# An antibody against Ssed_1809, one side chain after another

Let's begin with an aspartate. It sits on a helix of our target, the gammaproteobacterial UPF0352 protein Ssed_1809, carrying a negative charge beside a greasy patch of leucines and a methionine. Facing it is our binder, an antibody Fv.

Here is the target: MAIQSKYSNTQVESIIAEVSAVLDKHQAPTDLRLMVLGNCVTDLLARKVPQEARAAVAEQFSKALAQSVKG

And here is the starting design: VH: QVQLVQSGAEVKKPGSSVKVSCKASGYTDTYAAISWVRQAPGQGLEYLGYIMIFSGYANYNDKFKGRVTITADKSTSTAYMELSSLRSEDTAVYYCARSDNPFLPFSLEVWGQGTMVTVSS VL: DVVMTQSPLSLPVTLGQPASISCRSSQSQKSNNIFNGVYWFQQRPGQSPRRLIYKNSNKDSGVPDRFSGSGSGTDFTLKISRVEAEDVGVYYCMQGSFSHVTFGQGTKLEIK

Backbone model:
Amino acid sequence: MAIQSKYSNTQVESIIAEVSAVLDKHQAPTDLRLMVLGNCVTDLLARKVPQEARAAVAEQFSKALAQSVKG
Amino acid sequence: QVQLVQSGAEVKKPGSSVKVSCKASGYTDTYAAISWVRQAPGQGLEYLGYIMIFSGYANYNDKFKGRVTITADKSTSTAYMELSSLRSEDTAVYYCARSDNPFLPFSLEVWGQGTMVTVSS
Amino acid sequence: DVVMTQSPLSLPVTLGQPASISCRSSQSQKSNNIFNGVYWFQQRPGQSPRRLIYKNSNKDSGVPDRFSGSGSGTDFTLKISRVEAEDVGVYYCMQGSFSHVTFGQGTKLEIK
């Protein structure tokens, strides 16, 4: 899936920083952060993606994550 | 394939504390959670709380907050539940249960064999 | 506080006949809230509980096809299409969420 960003880099970085700040405020350890972020993604897909397409979109997201953590 | 093995039965006096252990074998997920559930004789199931093994982050049923402490030793994949200020109504079988879905610590897929705790004078 | 109310509490069933156990939550499960779910457990006499159904209707591996779960909102049902002798035991529903994990009272299934 090729995505052309419709958002400025500053807007994306600001939102990421705000999400991170919430987790920092709660002093969330790594496993709690992964649990919270994983559920946020799951909830987003359940709300915005038709049920029959959810598995495919989740797989695409998982593949992208795996590629991204390599560098 | 994960198995949970709990410590043996305990007989305790009112006012004392008990600590039950739950060791996971065949561990396949770094971010597993262990829940504790109890069942008084002839009664239903009652949830106590859970712990995230890796970090030691614990969450408790409000009913037991202040009397229950759940801890973990990630190096041995063992969770512990300690219940203080024991009363006769705390007599129950205490189960541990494991969630294999790291997003849902309360999914209770795999259960231990149970540990009978008897509180009597 | 969430209360899970099971009905019936005692369920005598003739072998081969269907059985249905209902569970009502005191709090409505919000639409699209995948963090909440109803789970079903079987406890055979003298044994630890065993999960049958997770998140309303998903059957665990190794659970016979005769078991099914359904429901949404406040009303959930476990069905056994044809009861077998090995199905004797107590069945519990549970609402799982980050704020509350609450079991129903249990339904004792017996062969009459």

H: and L: mark the antibody's heavy and light chains, and target residues have no prefix. Numbering runs sequentially along each chain, without an antibody scheme. Every structure and binding effect here comes from a model's predictions, with nothing measured. We compare each design with the best so far, which we call the reference.

## 1. L:F35R

In CDR-L1, L:F35 rests against N39 and D43 of the target. By the model's reckoning, the L:F35R variant is a stronger binder than the start, and it becomes our reference. The arginine forms a salt bridge with D43. This polar stretch of helix probably prefers a partner with a polar group to a bare hydrocarbon ring.

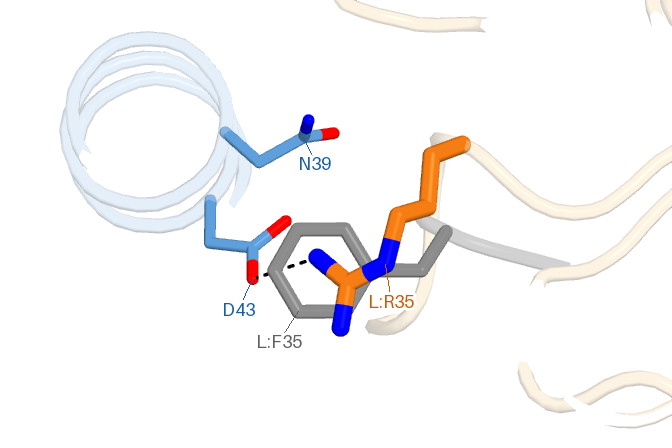
L:F35R beside N39 and D43, with the old side chain in gray, the new one in orange and target residues in blue. Here and below, any dashes link polar atoms that lie close in one sampled model; the discussion ignores those that don't recur across predictions.

## 2. H:S55H

Over in CDR-H2, H:S55 touches P29 and hydrogen-bonds to our aspartate, D31, through both backbone and side chain. Following H:S55H, the complex shows severely impaired predicted binding, so the serine stays. The model cannot place this variant with confidence. A ring may simply be too bulky where a small hydroxyl fits.

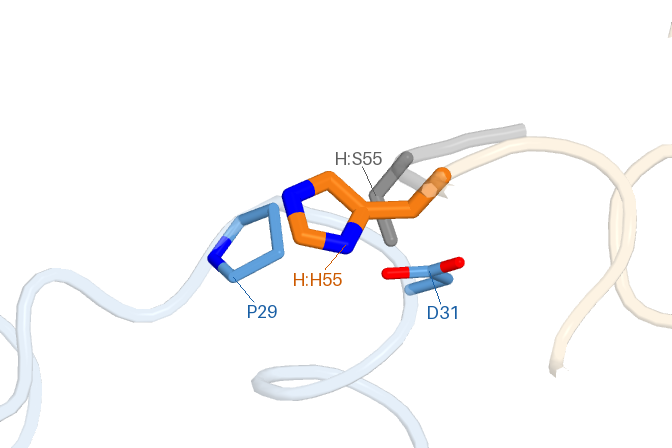
H:S55H with target residues P29 and D31.

## 3. L:R35Y

Now tyrosine replaces the arginine that pairs with D43. For binding to the target, L:R35Y is predicted to be roughly neutral, and we keep arginine. The tyrosine lies against N39 and makes no salt bridge, so a positive charge seems optional. Its hydroxyl may supply the polarity that phenylalanine lacks.

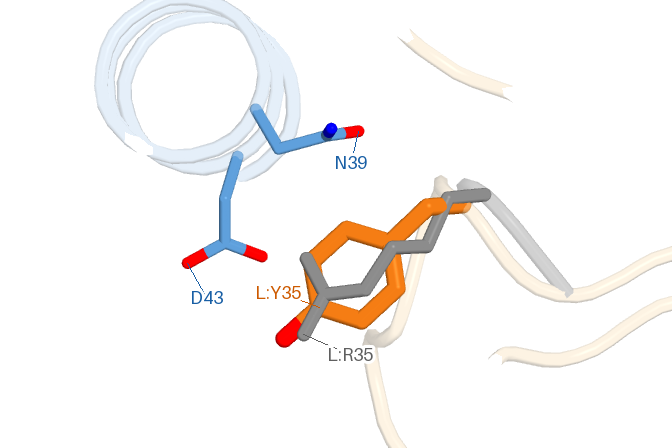
L:R35Y with target residues N39 and D43.

## 4. H:Y57N

H:Y57, in CDR-H2, leans on the target's L32. Next to the reference, the H:Y57N variant is expected to bind worse, and we set it aside. There is no reliable structure to inspect, but a short amide plausibly covers a leucine less well than a broad ring does.

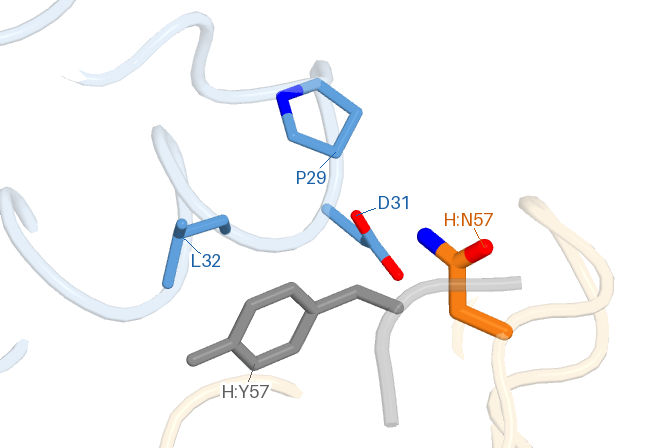
H:Y57N with target residues P29, D31 and L32.

## 5. H:Y31L and H:M52L

Here two residues become leucine. H:Y31, in CDR-H1, touches T30, D31 and L34 in the reference, while H:M52, in CDR-H2, touches D31 and M35. Once both mutations are introduced, the antibody becomes a tighter binder in the model, and we carry both forward.

H:L31 keeps D31 and L34, H:L52 adds L32 to the methionine's contacts, and nearby H:F54 gains a backbone hydrogen bond to D31. The leucines may seat these loops more snugly around the aspartate, though we cannot divide the credit between them.

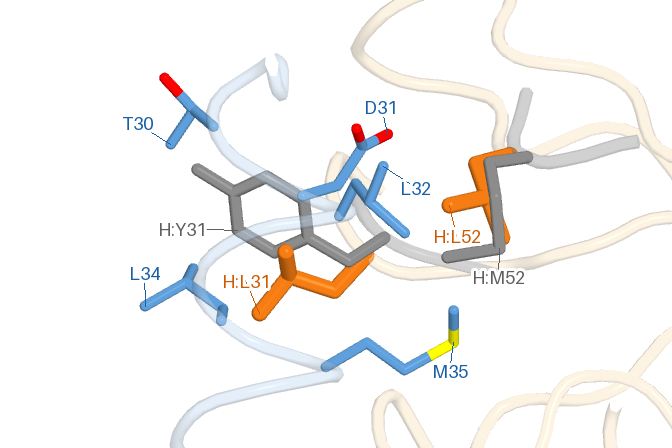
H:Y31L and H:M52L with target residues T30, D31, L32, L34 and M35.

## 6. H:P102F

Turn to CDR-H3, where H:P102 only grazes M35. The computed effect of H:P102F on target engagement is a large improvement, making this our new reference. The phenylalanine presses against D31, L34 and M35, probably burying hydrophobic surface that proline cannot reach.

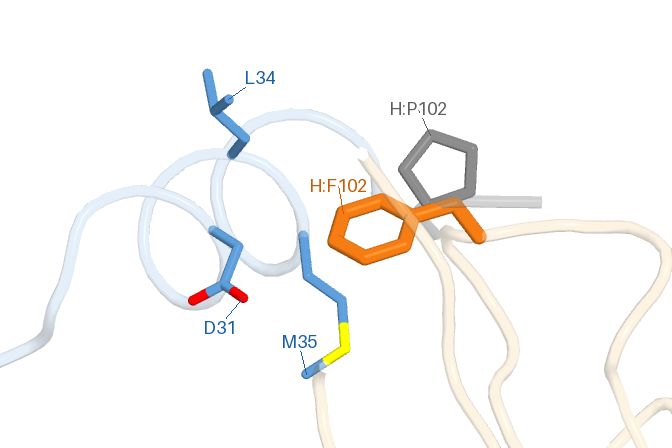
H:P102F with target residues D31, L34 and M35.

## 7. H:L52N and H:F103S

This design changes two loops. H:L52 contacts D31, L32 and M35, while H:F103, in CDR-H3, lies over G38 and makes a backbone hydrogen bond to N39. As the model sees it, the variant with H:L52N and H:F103S is a far weaker binder than the reference, and neither mutation is kept. No trustworthy arrangement of the complex emerges. Lost hydrophobic packing is a likely cause, but this pair alone cannot tell us where the damage lies.

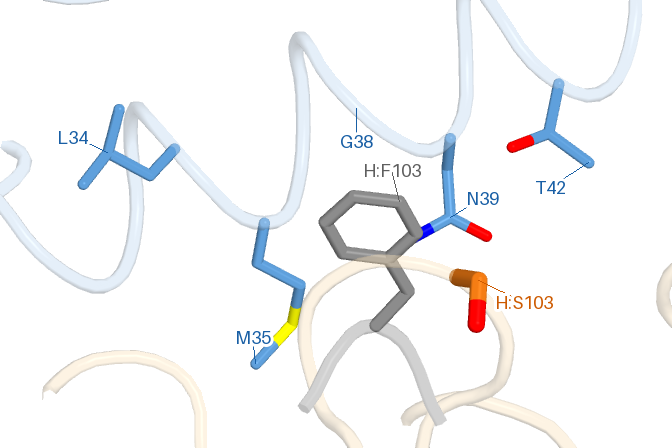
H:F103S with target residues L34, M35, G38, N39 and T42.

## 8. H:F102S

Next, serine takes the place of the ring that covers D31, L34 and M35. Following H:F102S, the modelled complex shows impaired binding, so phenylalanine stays. Serine only brushes M35, and H:F54 loses both its packing and its backbone hydrogen bond with D31. Notice that a mutation in CDR-H3 shows up in CDR-H2: the ring may help hold the wider interface in position.

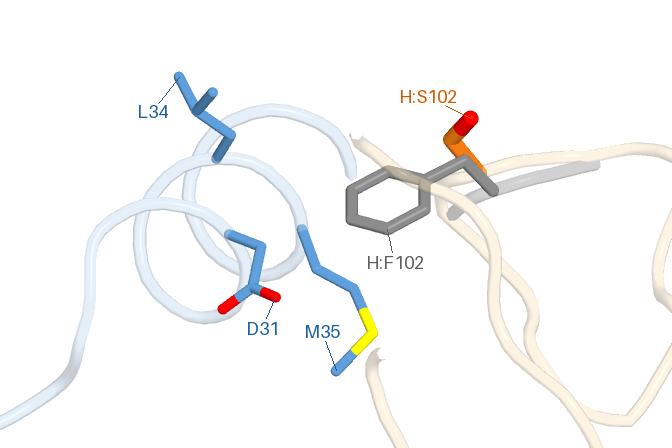
H:F102S with target residues D31, L34 and M35.

## 9. H:F54N

What about H:F54 itself, which rests on D31 and makes that backbone hydrogen bond? For predicted binding, H:F54N is about neutral, and the reference stands. Asparagine preserves both interactions, which suggests that the backbone matters more here than the ring.

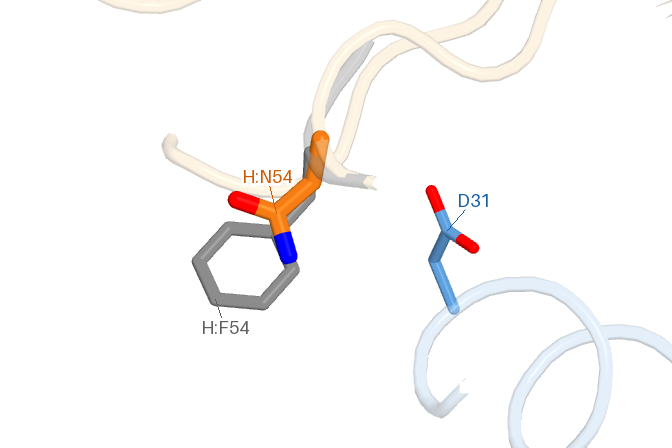
H:F54N with target residue D31.

## 10. H:F54Y

We stay with the same phenylalanine against D31 and give it a hydroxyl. Next to the reference, the H:F54Y variant is predicted to bind about equally well, so we retain phenylalanine. Again the packing and the backbone bond survive, and the hydroxyl appears to add nothing.

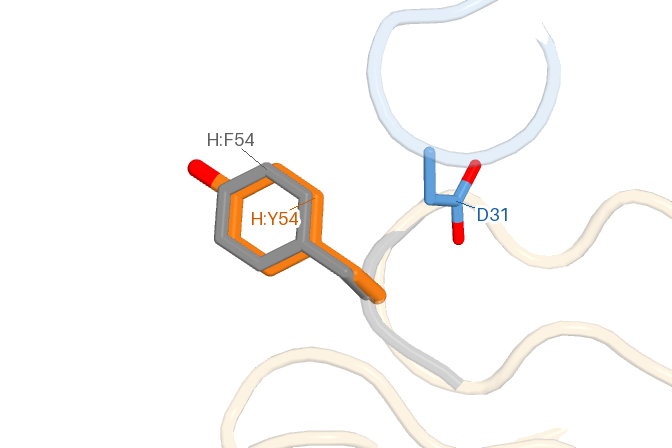
H:F54Y with target residue D31.

## 11. H:F102A and H:L104N

Both of these mutations fall in CDR-H3, where H:F102 covers D31, L34 and M35 and H:L104 scarcely reaches N39. Once H:F102A and H:L104N are introduced, the antibody is expected to become a much weaker binder, and we drop both. The model finds no convincing way to dock it. Losing the ring probably contributes, given the serine result, but the leucine could also matter to the loop's shape.

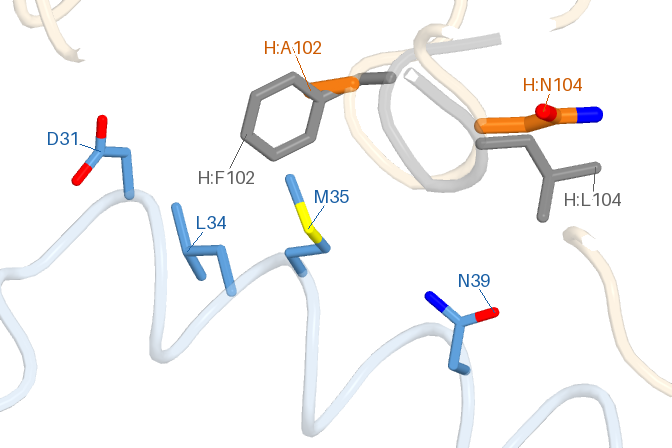
H:F102A and H:L104N with target residues D31, L34, M35 and N39.

## 12. H:L52N

Now H:L52N comes alone, replacing the leucine that touches D31, L32 and M35. Its computed effect on target engagement is a steep reduction, so leucine stays.

Asparagine still touches D31 and even hydrogen-bonds to it, but it lets go of L32 and M35. Meanwhile H:F54 and H:S55 lose their backbone bonds to D31, and H:F54 loses its packing there too. A new hydrogen bond apparently cannot pay for lost hydrophobic contact and a disturbed loop. This mutation could by itself account for the loss in design 7.

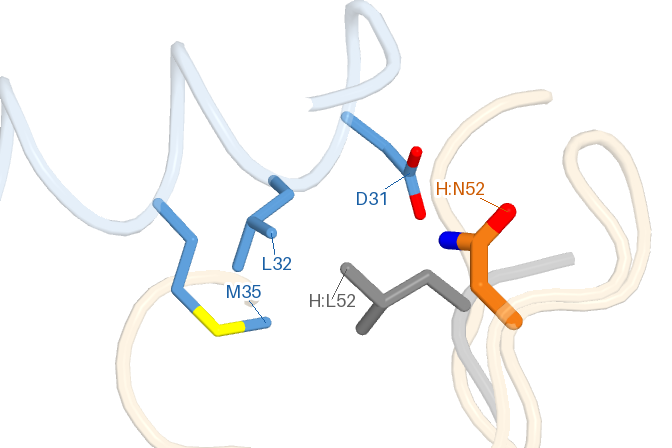
H:L52N with target residues D31, L32 and M35.

## 13. H:F103M

Recall that H:F103 lies over G38, with a backbone hydrogen bond to N39. By the model's estimate, the H:F103M variant is a weaker binder than the reference, and we leave it behind. Methionine keeps both interactions, so the contacts don't explain the loss. Perhaps a flat, rigid ring covers the helix at a glycine better than a flexible chain does.

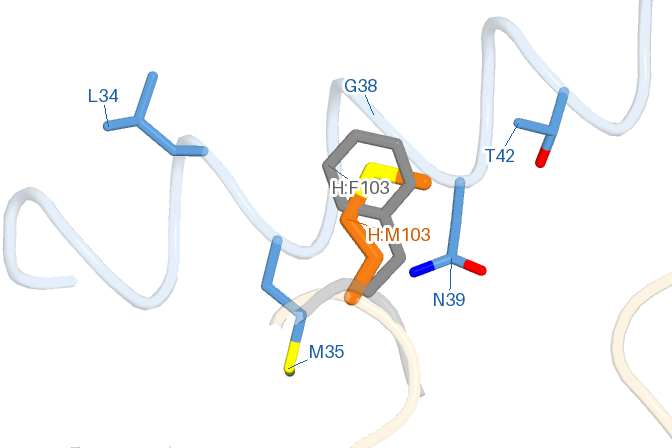
H:F103M with target residues L34, M35, G38, N39 and T42.

## 14. L:R35H

Back on the light chain, histidine replaces the arginine salt-bridged to D43. Following L:R35H, the complex shows essentially unchanged predicted binding, and arginine remains. Histidine hydrogen-bonds to N39 and touches both N39 and D43. Arginine, tyrosine and histidine thus fare alike through different contacts, and polarity is their likely common asset.

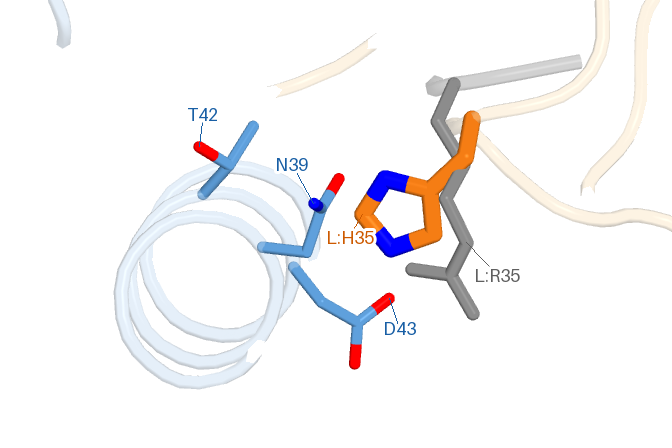
L:R35H with target residues N39, T42 and D43.

## 15. H:F102D

This time aspartate replaces the ring against D31, L34 and M35. For binding to the target, H:F102D is predicted to be highly detrimental, and we keep the ring. The variant's placement is uncertain, so we reason from chemistry: a carboxylate here would face hydrophobic side chains and the like charge of D31.

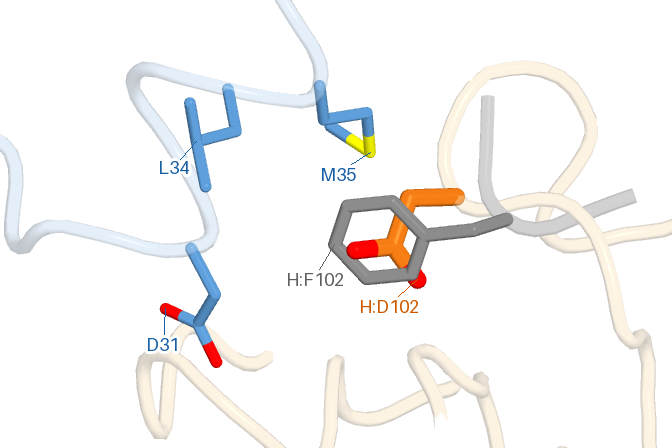
H:F102D laid onto the earlier design's pose, with target residues D31, L34 and M35.

## 16. H:S55D

Aspartate now goes in at H:S55, which touches P29 and hydrogen-bonds to D31. Next to the reference, the H:S55D variant binds far worse in the model, so serine stays. We get no dependable structure, but aspartate would lack serine's hydrogen-bond-donating hydroxyl and would probably repel D31.

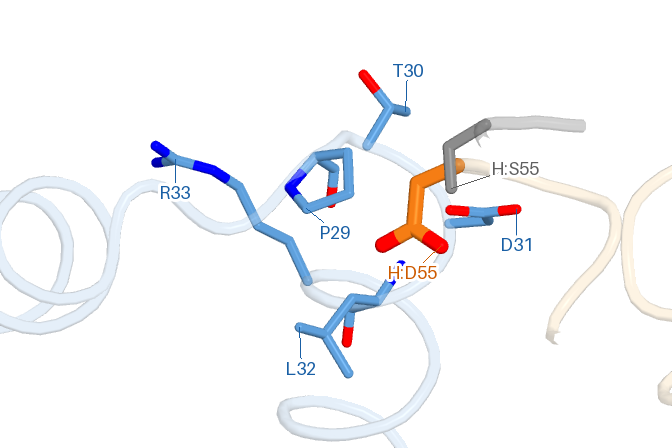
H:S55D laid onto the earlier design's pose, with target residues P29, T30, D31, L32 and R33.

## What this target wants

The best design of the series carries L:F35R, H:Y31L, H:M52L and H:P102F. It is predicted to bind far better than the start, and its interface is modelled with confidence.

Here is its sequence: VH: QVQLVQSGAEVKKPGSSVKVSCKASGYTDTLAAISWVRQAPGQGLEYLGYILIFSGYANYNDKFKGRVTITADKSTSTAYMELSSLRSEDTAVYYCARSDNFFLPFSLEVWGQGTMVTVSS VL: DVVMTQSPLSLPVTLGQPASISCRSSQSQKSNNIRNGVYWFQQRPGQSPRRLIYKNSNKDSGVPDRFSGSGSGTDFTLKISRVEAEDVGVYYCMQGSFSHVTFGQGTKLEIK

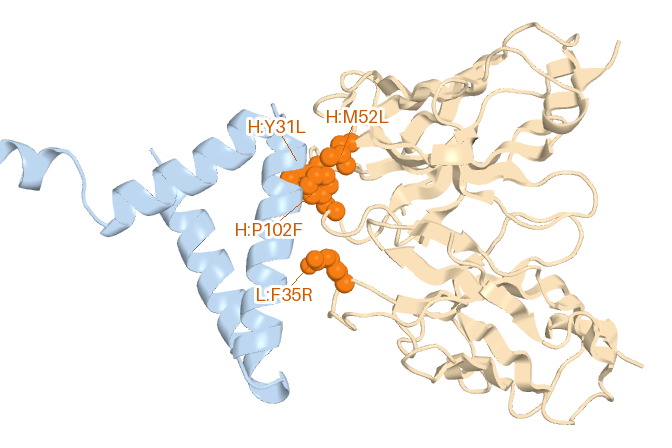
The whole final complex, with the target in pale blue, the binder in pale orange and side chains that differ from the start as orange spheres.

So we return to our aspartate. The predictions favor hydrogen bonds to D31, from a small serine at H:55 and the backbone at H:54, surrounded by hydrophobic packing. That means phenylalanine at H:102 against L34 and M35, leucine at H:52 against L32 and M35, tyrosine at H:57 on L32, and phenylalanine at H:103 over G38. Leucine at H:31 fits this picture, though it is tested only as part of a pair.

There is more freedom at H:54, where phenylalanine, tyrosine and asparagine fare alike, and at L:35, where arginine, tyrosine or histidine can meet the polar surface around N39 and D43.

The predictions steer us away from acidic side chains at H:55 and H:102, from bulk at H:55, and from methionine at H:103. They also disfavor short polar residues at H:52, H:57 and H:102, even when the swap offers a new hydrogen bond.